The target is an ECF-subfamily RNA polymerase sigma-70 factor from Chitinophaga.

Target sequence: MPANEGLTDEELLLLLQSDDETALTVLYKRHWQPLFLQAYQVLKDKEACKDLVQELFTELWQKSRRIQLTVSLKAYLSASIRYKVFRHIRQNPVREELFDHLATRMDTASPESELAVKELQTLLNTLIETLPDKCREIFRMSREQHLSYKEIAIRLNVSVKTVENQISIAIRKLRSALGYVLLLIFFVKS

Starting minibinder: MSEDEIEEKRDKLLDKGEELMKKIRKVIKKINKNGSNKKDIKKLLKLVKEYLKTMNEIDKLEEQLQ

A model of the two together, with the target as the first chain:
Amino acid sequence: MPANEGLTDEELLLLLQSDDETALTVLYKRHWQPLFLQAYQVLKDKEACKDLVQELFTELWQKSRRIQLTVSLKAYLSASIRYKVFRHIRQNPVREELFDHLATRMDTASPESELAVKELQTLLNTLIETLPDKCREIFRMSREQHLSYKEIAIRLNVSVKTVENQISIAIRKLRSALGYVLLLIFFVKS
Amino acid sequence: MSEDEIEEKRDKLLDKGEELMKKIRKVIKKINKNGSNKKDIKKLLKLVKEYLKTMNEIDKLEEQLQ
């Protein structure tokens, strides 16, 4: 009854490898909510997150005899859900909504949340500094000063199409250098 | 490659990804503390590229298991 609930994750994995379904139930109950919250902070889709967590535990059951851990089971599960979120996003990219969500998260009581946002801001600023000068200027005018493409074009005496092209270049370079997934995973810091 | 070999490689790549993430966070903390410099920015970008490559390799292995 509670005997399995008192076992470590590693002990439960050994029982799972011996086809003990109760060990799976205990591991699921122990870990599902932290994993769900990790995915949900990125995806904001309850049904998708439920599906990814369920998929993770289904795979754990099916391949338990083949798992060779060099880290804790908790770390393995966390890495696995990060990968599943990565794959999910590649199928349905969320480009601009991510930046909006990150900008609005500063008002939490948690010290770890404030540090994660600061770390993400540092990474983004570092990558923005690697942009070509004209591209960086136009990107900052649009995203930090909230200027329309038309306003930017007037101020810089260039066409609106030039502004559009430079913004597109900036987004492509930032995605290539950072990876949309790293922003999401880094923000979901455990 | 056998299914067992694919799974073993996938698990090792997951571990590699977590180690890269730890290194990325350490470099970011250094930049936050000391300010950015060219050496630290180059190191950060290299680590991020390696992390993305690791994730793509996992994706390729997952396709082989289907």
């Amino acid at each position: 009854m509670p005997a399995n609930e008192g076992l470590t994750d590693e002990e439960l994995l050994l029982l799972l490898q011996s086809d003990d379904e109760t060990a799976l139930t205990v591991l699921y109950k122990r870990h599902w909510q932290p994993l769900f919250l990790q995915a949900y902070q990125v995806l904001k889709d309850k049904e998708a997150c439920k599906d990814l967590v369920q998929e993770l535990f289904t795979e754990l059951w099916q391949k338990s005899r083949r798992i060779q851990l060099t880290v804790s089971l908790k770390a393995y599960l966390s890495a696995s859900i990060r990968y599943k979120v990565f794959r999910h996003i590649r199928q349905n990219p969320v480009r601009e909504e991510l930046f909006d969500h990150l900008a609005t998260r500063m008002d939490t009581a948690s010290p770890e949340s404030e540090l994660a946002v600061k770390e993400l801001q540092t990474l983004l600023n570092t990558l923005i500094e690697t942009l070509p000068d004209k591209c960086r200027e136009i990107f900052r005018m649009s995203r930090e000063q909230h200027l329309s493409y038309k306003e930017i074009a007037i101020r810089l005496n260039v066409s609106v199409k030039t502004v559009e092209n430079q913004i597109s270049i900036a987004i492509r370079k930032l995605r290539s250098a950072l990876g949309y997934v790293l922003l999401l995973i880094f923000f979901v810091k455990s | 490659m056998s299914e067992d070999e694919i799974e073993e490689k996938r698990d090792k790549l997951l571990d590699k990804g977590e180690e890269l993430m730890k290194k990325i966070r350490k470099v970011i903390k250094k930049i936050n503390k000391n300010g950015s410099n060219k050496k630290d920015i180059k190191k950060l970008l290299k680590l991020v590229k390696e992390y993305l490559k690791t994730m793509n390799e996992i994706d390729k292995l997952e396709e082989q298991l289907q």

All structures and binding outcomes here come from computation, not from measurement.

## Candidate 1

Aspartate in place of binder Glu7 and valine in place of Arg10 leave predicted binding about the same. The model cannot place either design reliably on the target, so there are no contacts to compare. The starting design remains the reference, the best so far.

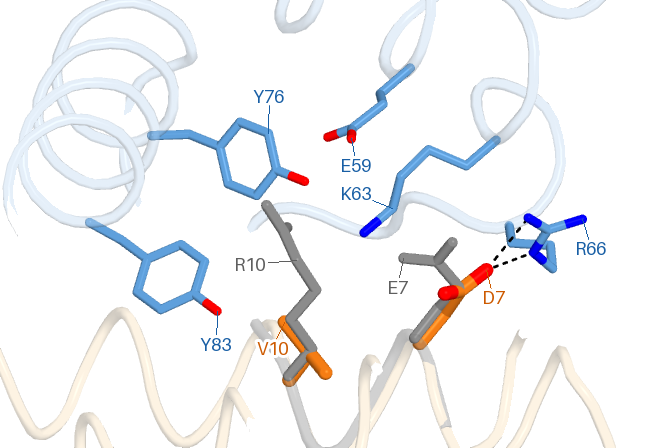
Aspartate 7 and valine 10 are shown with target Lys63, Arg66 and Tyr76, with old side chains gray, new ones orange and target residues blue. The close-ups each come from a single predicted structure, whose polar contacts are dashed; the discussion ignores those that don't recur across predictions.

## Candidate 2

With aspartate in place of Glu7 and tryptophan in place of Met55, the design is a poorer predicted binder. The bulky ring is a suspect, since aspartate 7 also appeared in the neutral first candidate, but no dependable structure confirms this.

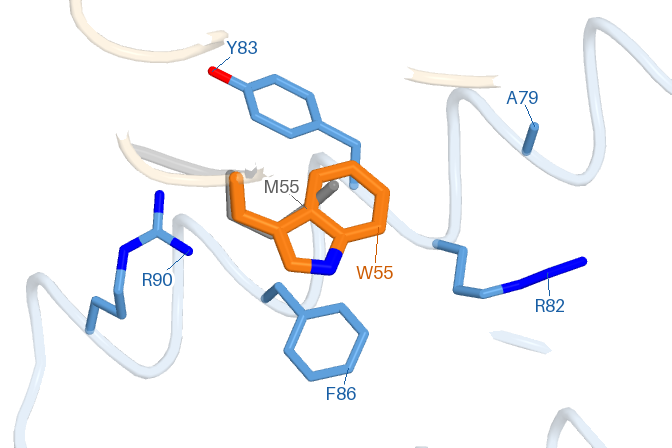
Tryptophan 55 is shown with target Tyr83 and Phe86.

## Candidate 3

Phenylalanine in place of Glu18 and glutamate in place of Lys29 weaken predicted binding. The binder's position is still uncertain, so contacts offer no explanation.

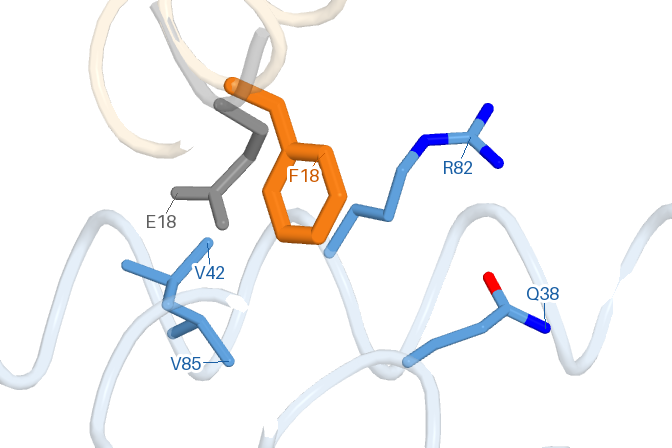
Phenylalanine 18 is shown with target Val42, Arg82 and Val85, the old binder overlaid on the new pose.

## Candidate 4

Isoleucine in place of both Glu8 and Asp11 makes the design far more likely to bind, by the model. A well-defined complex appears, with binder Ile11, on the first helix, resting against target Ile67, Leu69 and Tyr76. This nonpolar patch probably suits a hydrocarbon side chain better than a charge that must shed water. Ile8 makes no consistent contact, though its contribution is not tested separately. This becomes the reference.

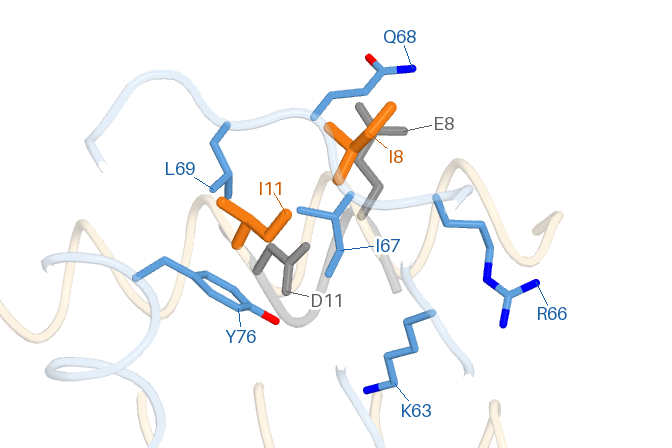
Isoleucines 8 and 11 are shown with target Ile67, Leu69 and Tyr76.

## Candidate 5

Aspartate in place of Arg10 and glutamate in place of Asp15 are predicted to destabilize the complex. Locally, both look attractive: Asp10 turns a repulsion from target Lys63 into a salt bridge, and Glu15 hydrogen-bonds to target Thr70. However, Arg10's hydrogen bond to target Tyr76 goes, and binder Glu7 switches from target Lys63 to Arg66, which binder Glu3 loses. The new pairings may merely displace old ones.

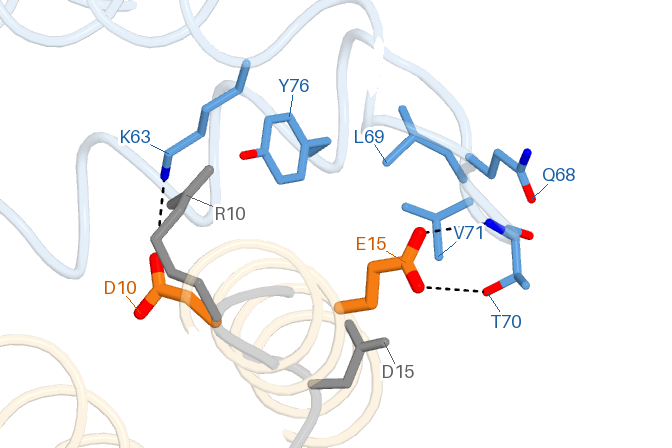
Aspartate 10 and glutamate 15 are shown with target Lys63, Thr70 and Tyr76.

## Candidate 6

Predicted binding is much weaker with glycine in place of Ile58 and aspartate in place of Glu62. Both original residues, on the second helix, lean on target Tyr83, and Glu62 pairs with target Arg87. Shortening them plausibly removes this support, and glycine also tends to loosen helices. The binder no longer has a reliable placement.

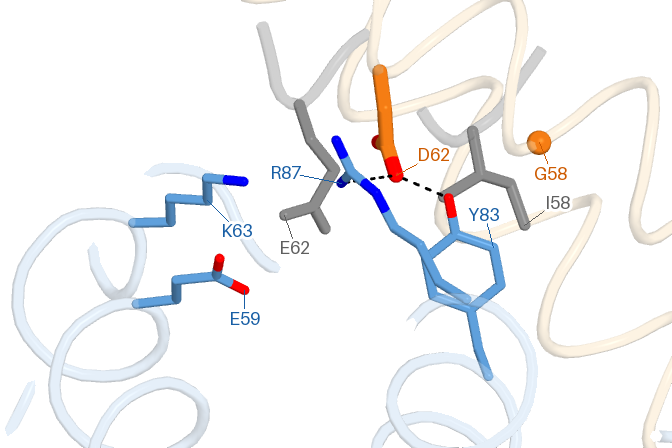
Glycine 58 and aspartate 62 are shown with target Tyr83 and Arg87.

## Candidate 7

Alanine in place of Glu18, glutamate in place of Asn32 and glutamate in place of Asp59 give a better predicted binder. The binder shifts, and Ala18 gives up a salt bridge with target Arg82 to sit against target Val71 and Ala75. Glu32 trades contacts with target Glu119 and Thr122 for a salt bridge with target Lys189, while binder Glu59 preserves the pairing with target Arg90. A closer nonpolar fit and the new charge pair may both help. All three substitutions enter the reference.

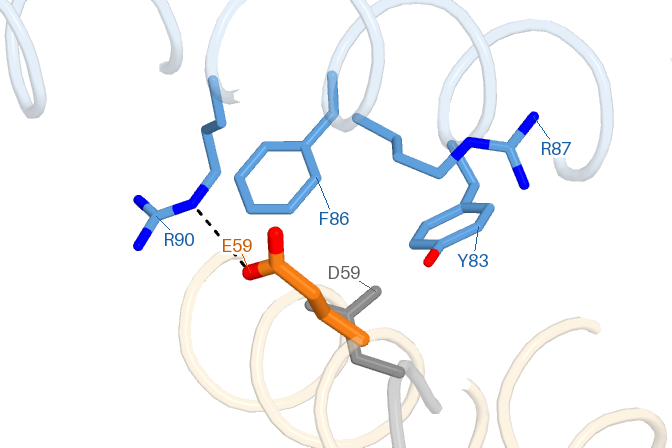
Glutamate 59 is shown with target Tyr83, Arg87 and Arg90.

## Candidate 8

Glutamine in place of Asp4 and aspartate in place of Met55 are predicted to destabilize the complex severely, leaving its arrangement uncertain. Glutamine lacks the charge that paired Asp4 with target Arg66. Aspartate puts a charge where Met55 lay against target Tyr83 and Phe86. Either could be costly.

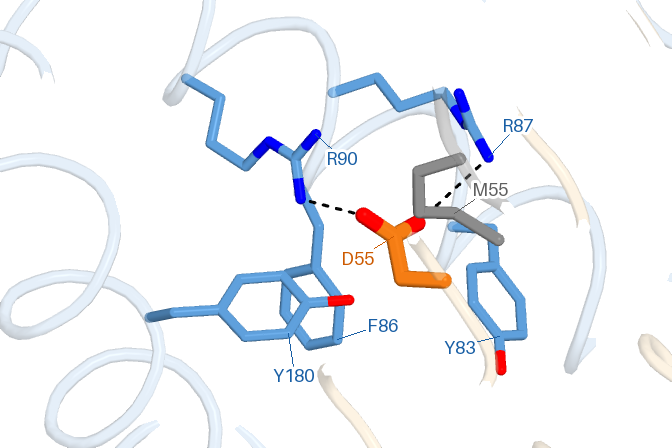
Aspartate 55 is shown with target Tyr83 and Phe86.

## Candidate 9

With histidine in place of Leu14, histidine in place of Ile31 and serine in place of Asn56, the design is far less likely to bind, by the model. No trustworthy structure remains. Leu14 lay against target Tyr76 and Tyr83 while the other two only grazed the target, so a polar ring at position 14 is a plausible, unproven cause.

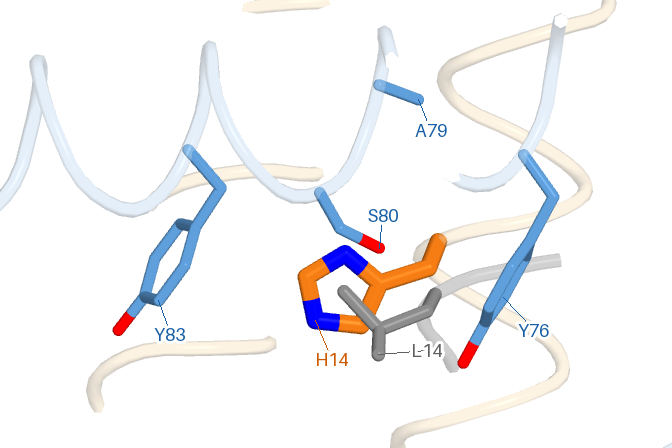
Histidine 14 is shown with target Tyr76 and Tyr83.

## Candidate 10

Methionine in place of Glu32 and serine in place of Glu62 make a much poorer predicted binder. The salt bridges to target Lys189 and Arg87 both vanish, Ser62 only brushes target Tyr83, and the binder moves. These acids may anchor opposite ends of the interface.

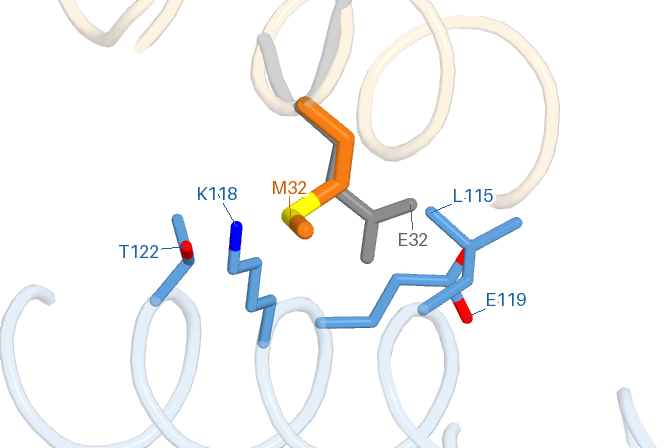
Methionine 32 is shown with target Leu115, Glu119 and Thr122, the old binder overlaid on the new pose.

## Candidate 11

Predicted binding falls sharply with tyrosine in place of both Glu7 and Glu62, and the model cannot settle on a placement. The glutamates paired with target Lys63 and Arg87, respectively. Bulky, neutral rings cannot form those salt bridges, which may account for the loss.

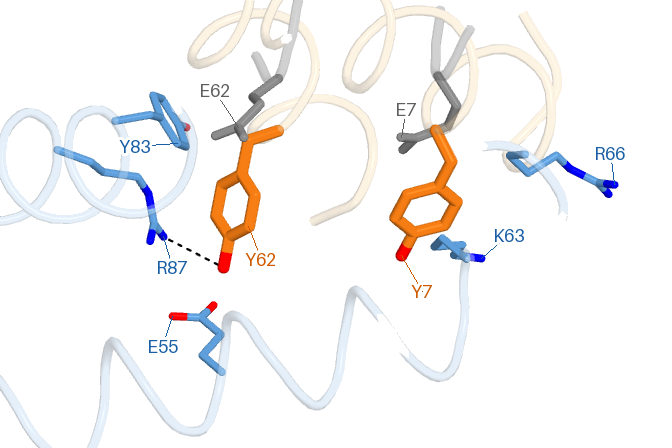
Tyrosines 7 and 62 are shown with target Lys63, Tyr83 and Arg87.

## Candidate 12

Phenylalanine in place of Tyr51 and asparagine in place of binder Glu59 greatly weaken predicted binding. Phe51 does not hold the tyrosine's contact with target Leu184, and neutral Asn59 loses the salt bridge to target Arg90. Binder Ile28 also leaves target Val188, suggesting a wider loosening.

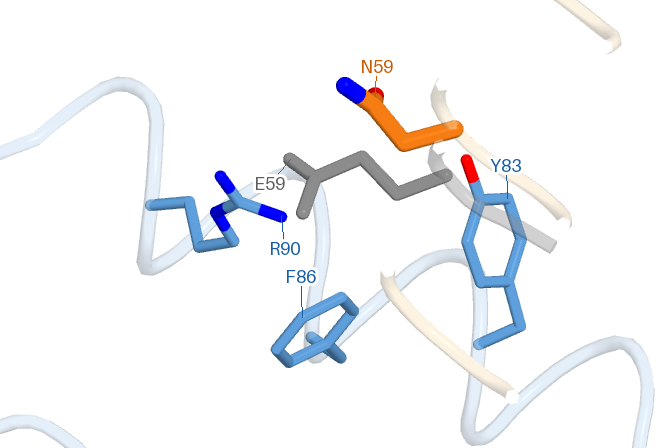
Asparagine 59 is shown with target Tyr83 and Arg90.

## Candidate 13

Lysine in place of Arg25, alanine in place of Ile28 and methionine in place of Leu45 yield a poorer predicted binder. Lys25 moves from target Val188 to Phe187 and hydrogen-bonds to the backbone of target Ser190. Ala28 loses target Val188, and Met45 loses target Leu123. New contacts nearby apparently fail to repay that lost nonpolar packing.

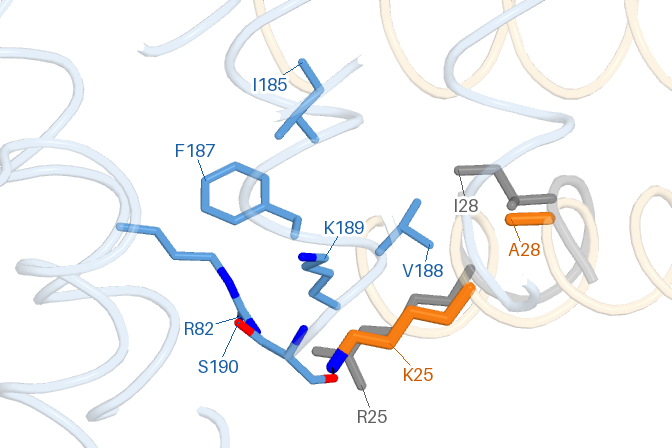
Lysine 25 and alanine 28 are shown with target Phe187, Val188 and Ser190.

## Candidate 14

Leucine in place of Asp15 and tryptophan in place of Leu44 are predicted to destabilize the complex greatly. Trp44 newly reaches target Leu123 and Leu184, but Leu15 cannot reproduce the aspartate's hydrogen bonds to target Thr70. Binder Leu14 also slips off target Tyr76. Lost bonds, crowding by tryptophan, or both could be responsible.

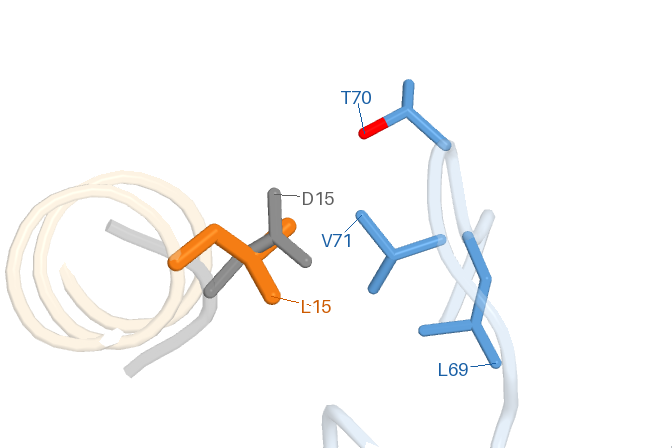
Leucine 15 is shown with the target loop of Leu69, Thr70 and Val71.

## Candidate 15

Predicted binding is stronger with phenylalanine in place of both Arg10 and Met21. Phe10 gives up a salt bridge with target Glu59 but ends the repulsion from target Lys63, and lies against both. Phe21 keeps methionine's contacts with target Arg82, Leu184 and Val188 and adds Phe187. The rings probably cover these surfaces more fully, though their shares cannot be separated. This is the new reference.

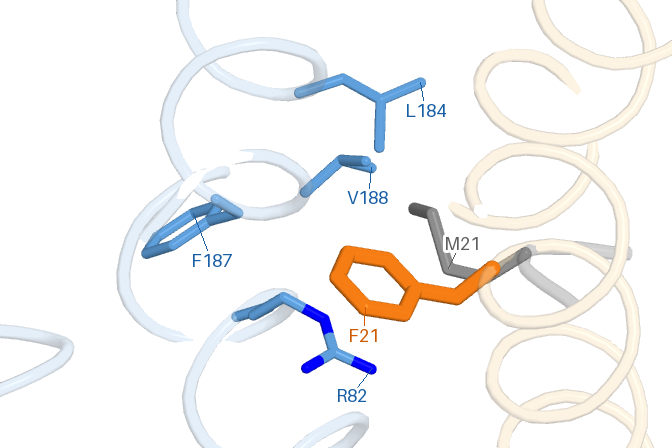
Phenylalanine 21 is shown with target Arg82, Leu184, Phe187 and Val188.

## Candidate 16

Lysine in place of Arg25 and glutamine in place of Glu62 make the design much less likely to bind, by the model. Lys25 loses touch with target Val188. Gln62 hydrogen-bonds to target Tyr83 and Arg87 and escapes repulsion from target Glu55 and Glu59, but forfeits the salt bridge to Arg87, which may matter more. Binder Phe10 also loses its contacts.

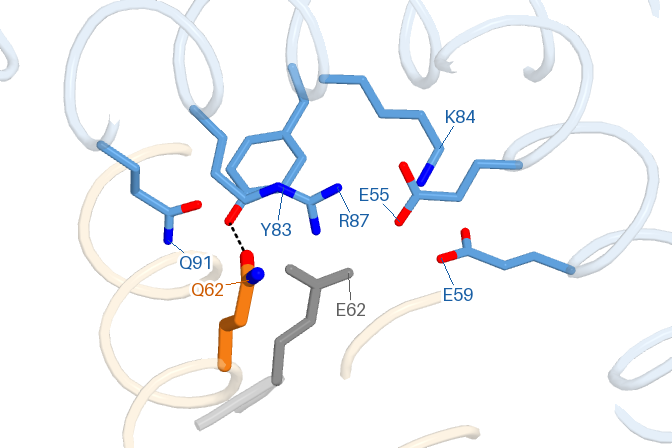
Glutamine 62 is shown with target Glu55, Glu59, Tyr83 and Arg87.

## Candidate 17

With serine in place of Ile11 and valine in place of Ile28, predicted binding is far weaker and the binder's position becomes unclear. Ile11 sat among target Lys63, Arg66, Ile67 and Tyr76, and Ile28 against target Ile185 and Val188. Small, polar serine is the more drastic change and fits the idea that position 11 needs nonpolar bulk, though valine may contribute.

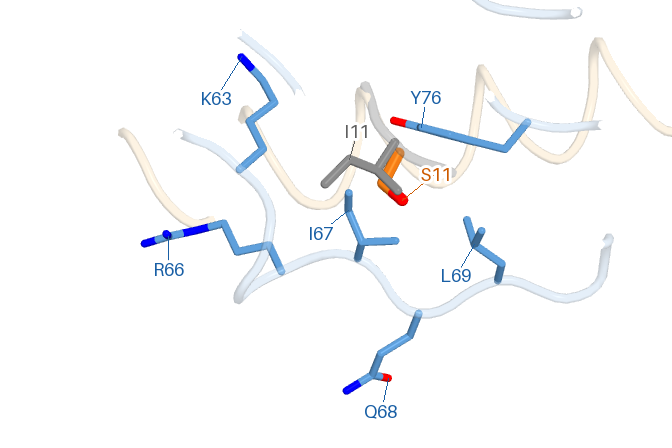
Serine 11 is shown with target Ile67, Leu69 and Tyr76, the variant overlaid on the earlier design's pose.

## Candidate 18

Serine in place of Asp15 and phenylalanine in place of Asn56 leave predicted binding essentially unchanged. Ser15 loses the hydrogen bonds to target Thr70 and Val71, although binder Glu19 now bonds to Thr70. Phe56 exchanges a hydrogen bond to target Arg90 for packing against target Phe86 and Tyr180. Gains and losses may cancel, and the reference stays.

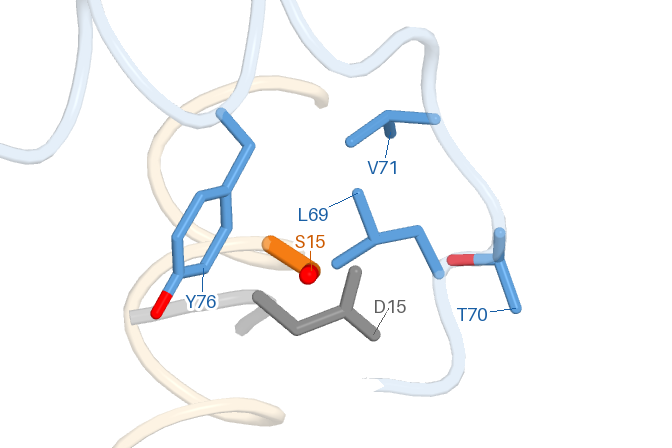
Serine 15 is shown with target Leu69, Thr70, Val71 and Tyr76.

## What the predictions favor

Candidate 15 is the best overall and a far better predicted binder than the start. It carries Ile8, Phe10, Ile11, Ala18, Phe21, Glu32 and Glu59.

Final sequence: MSEDEIEIKFIKLLDKGAELFKKIRKVIKKIEKNGSNKKDIKKLLKLVKEYLKTMNEIEKLEEQLQ

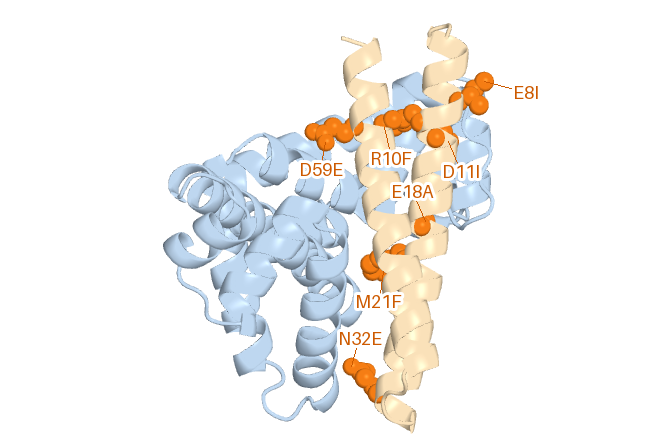
The final complex is shown with the target pale blue, the binder pale orange and side chains that differ from the start as orange spheres.

Because substitutions came in groups, each position's preference is an inference. The predictions favor a nonpolar face along the binder's first helix: Phe10 against target Lys63, Ile11 and Leu14 around target Tyr76, small Ala18 against target Val71 and Ala75, and Phe21 and Ile28 around target Val188. On the second helix, Met55 and Ile58 cover target Tyr83, while Leu45 and Tyr51 meet target Leu123 and Leu184.

Around this face, acidic side chains suit the target's positive charges. Binder Asp4 and Glu7 pair with Arg66, Glu32 with Lys189, Glu59 with Arg90 and Glu62 with Arg87. Every candidate that replaces Glu62 is a much poorer predicted binder. Binder Asp15 bonds to the target's Thr70 loop, though serine is tolerated there alongside Phe56.

The predictions argue against shrinking the nonpolar side chains or making them polar, against neutralizing the paired acids, and against accepting new contacts at the expense of established ones.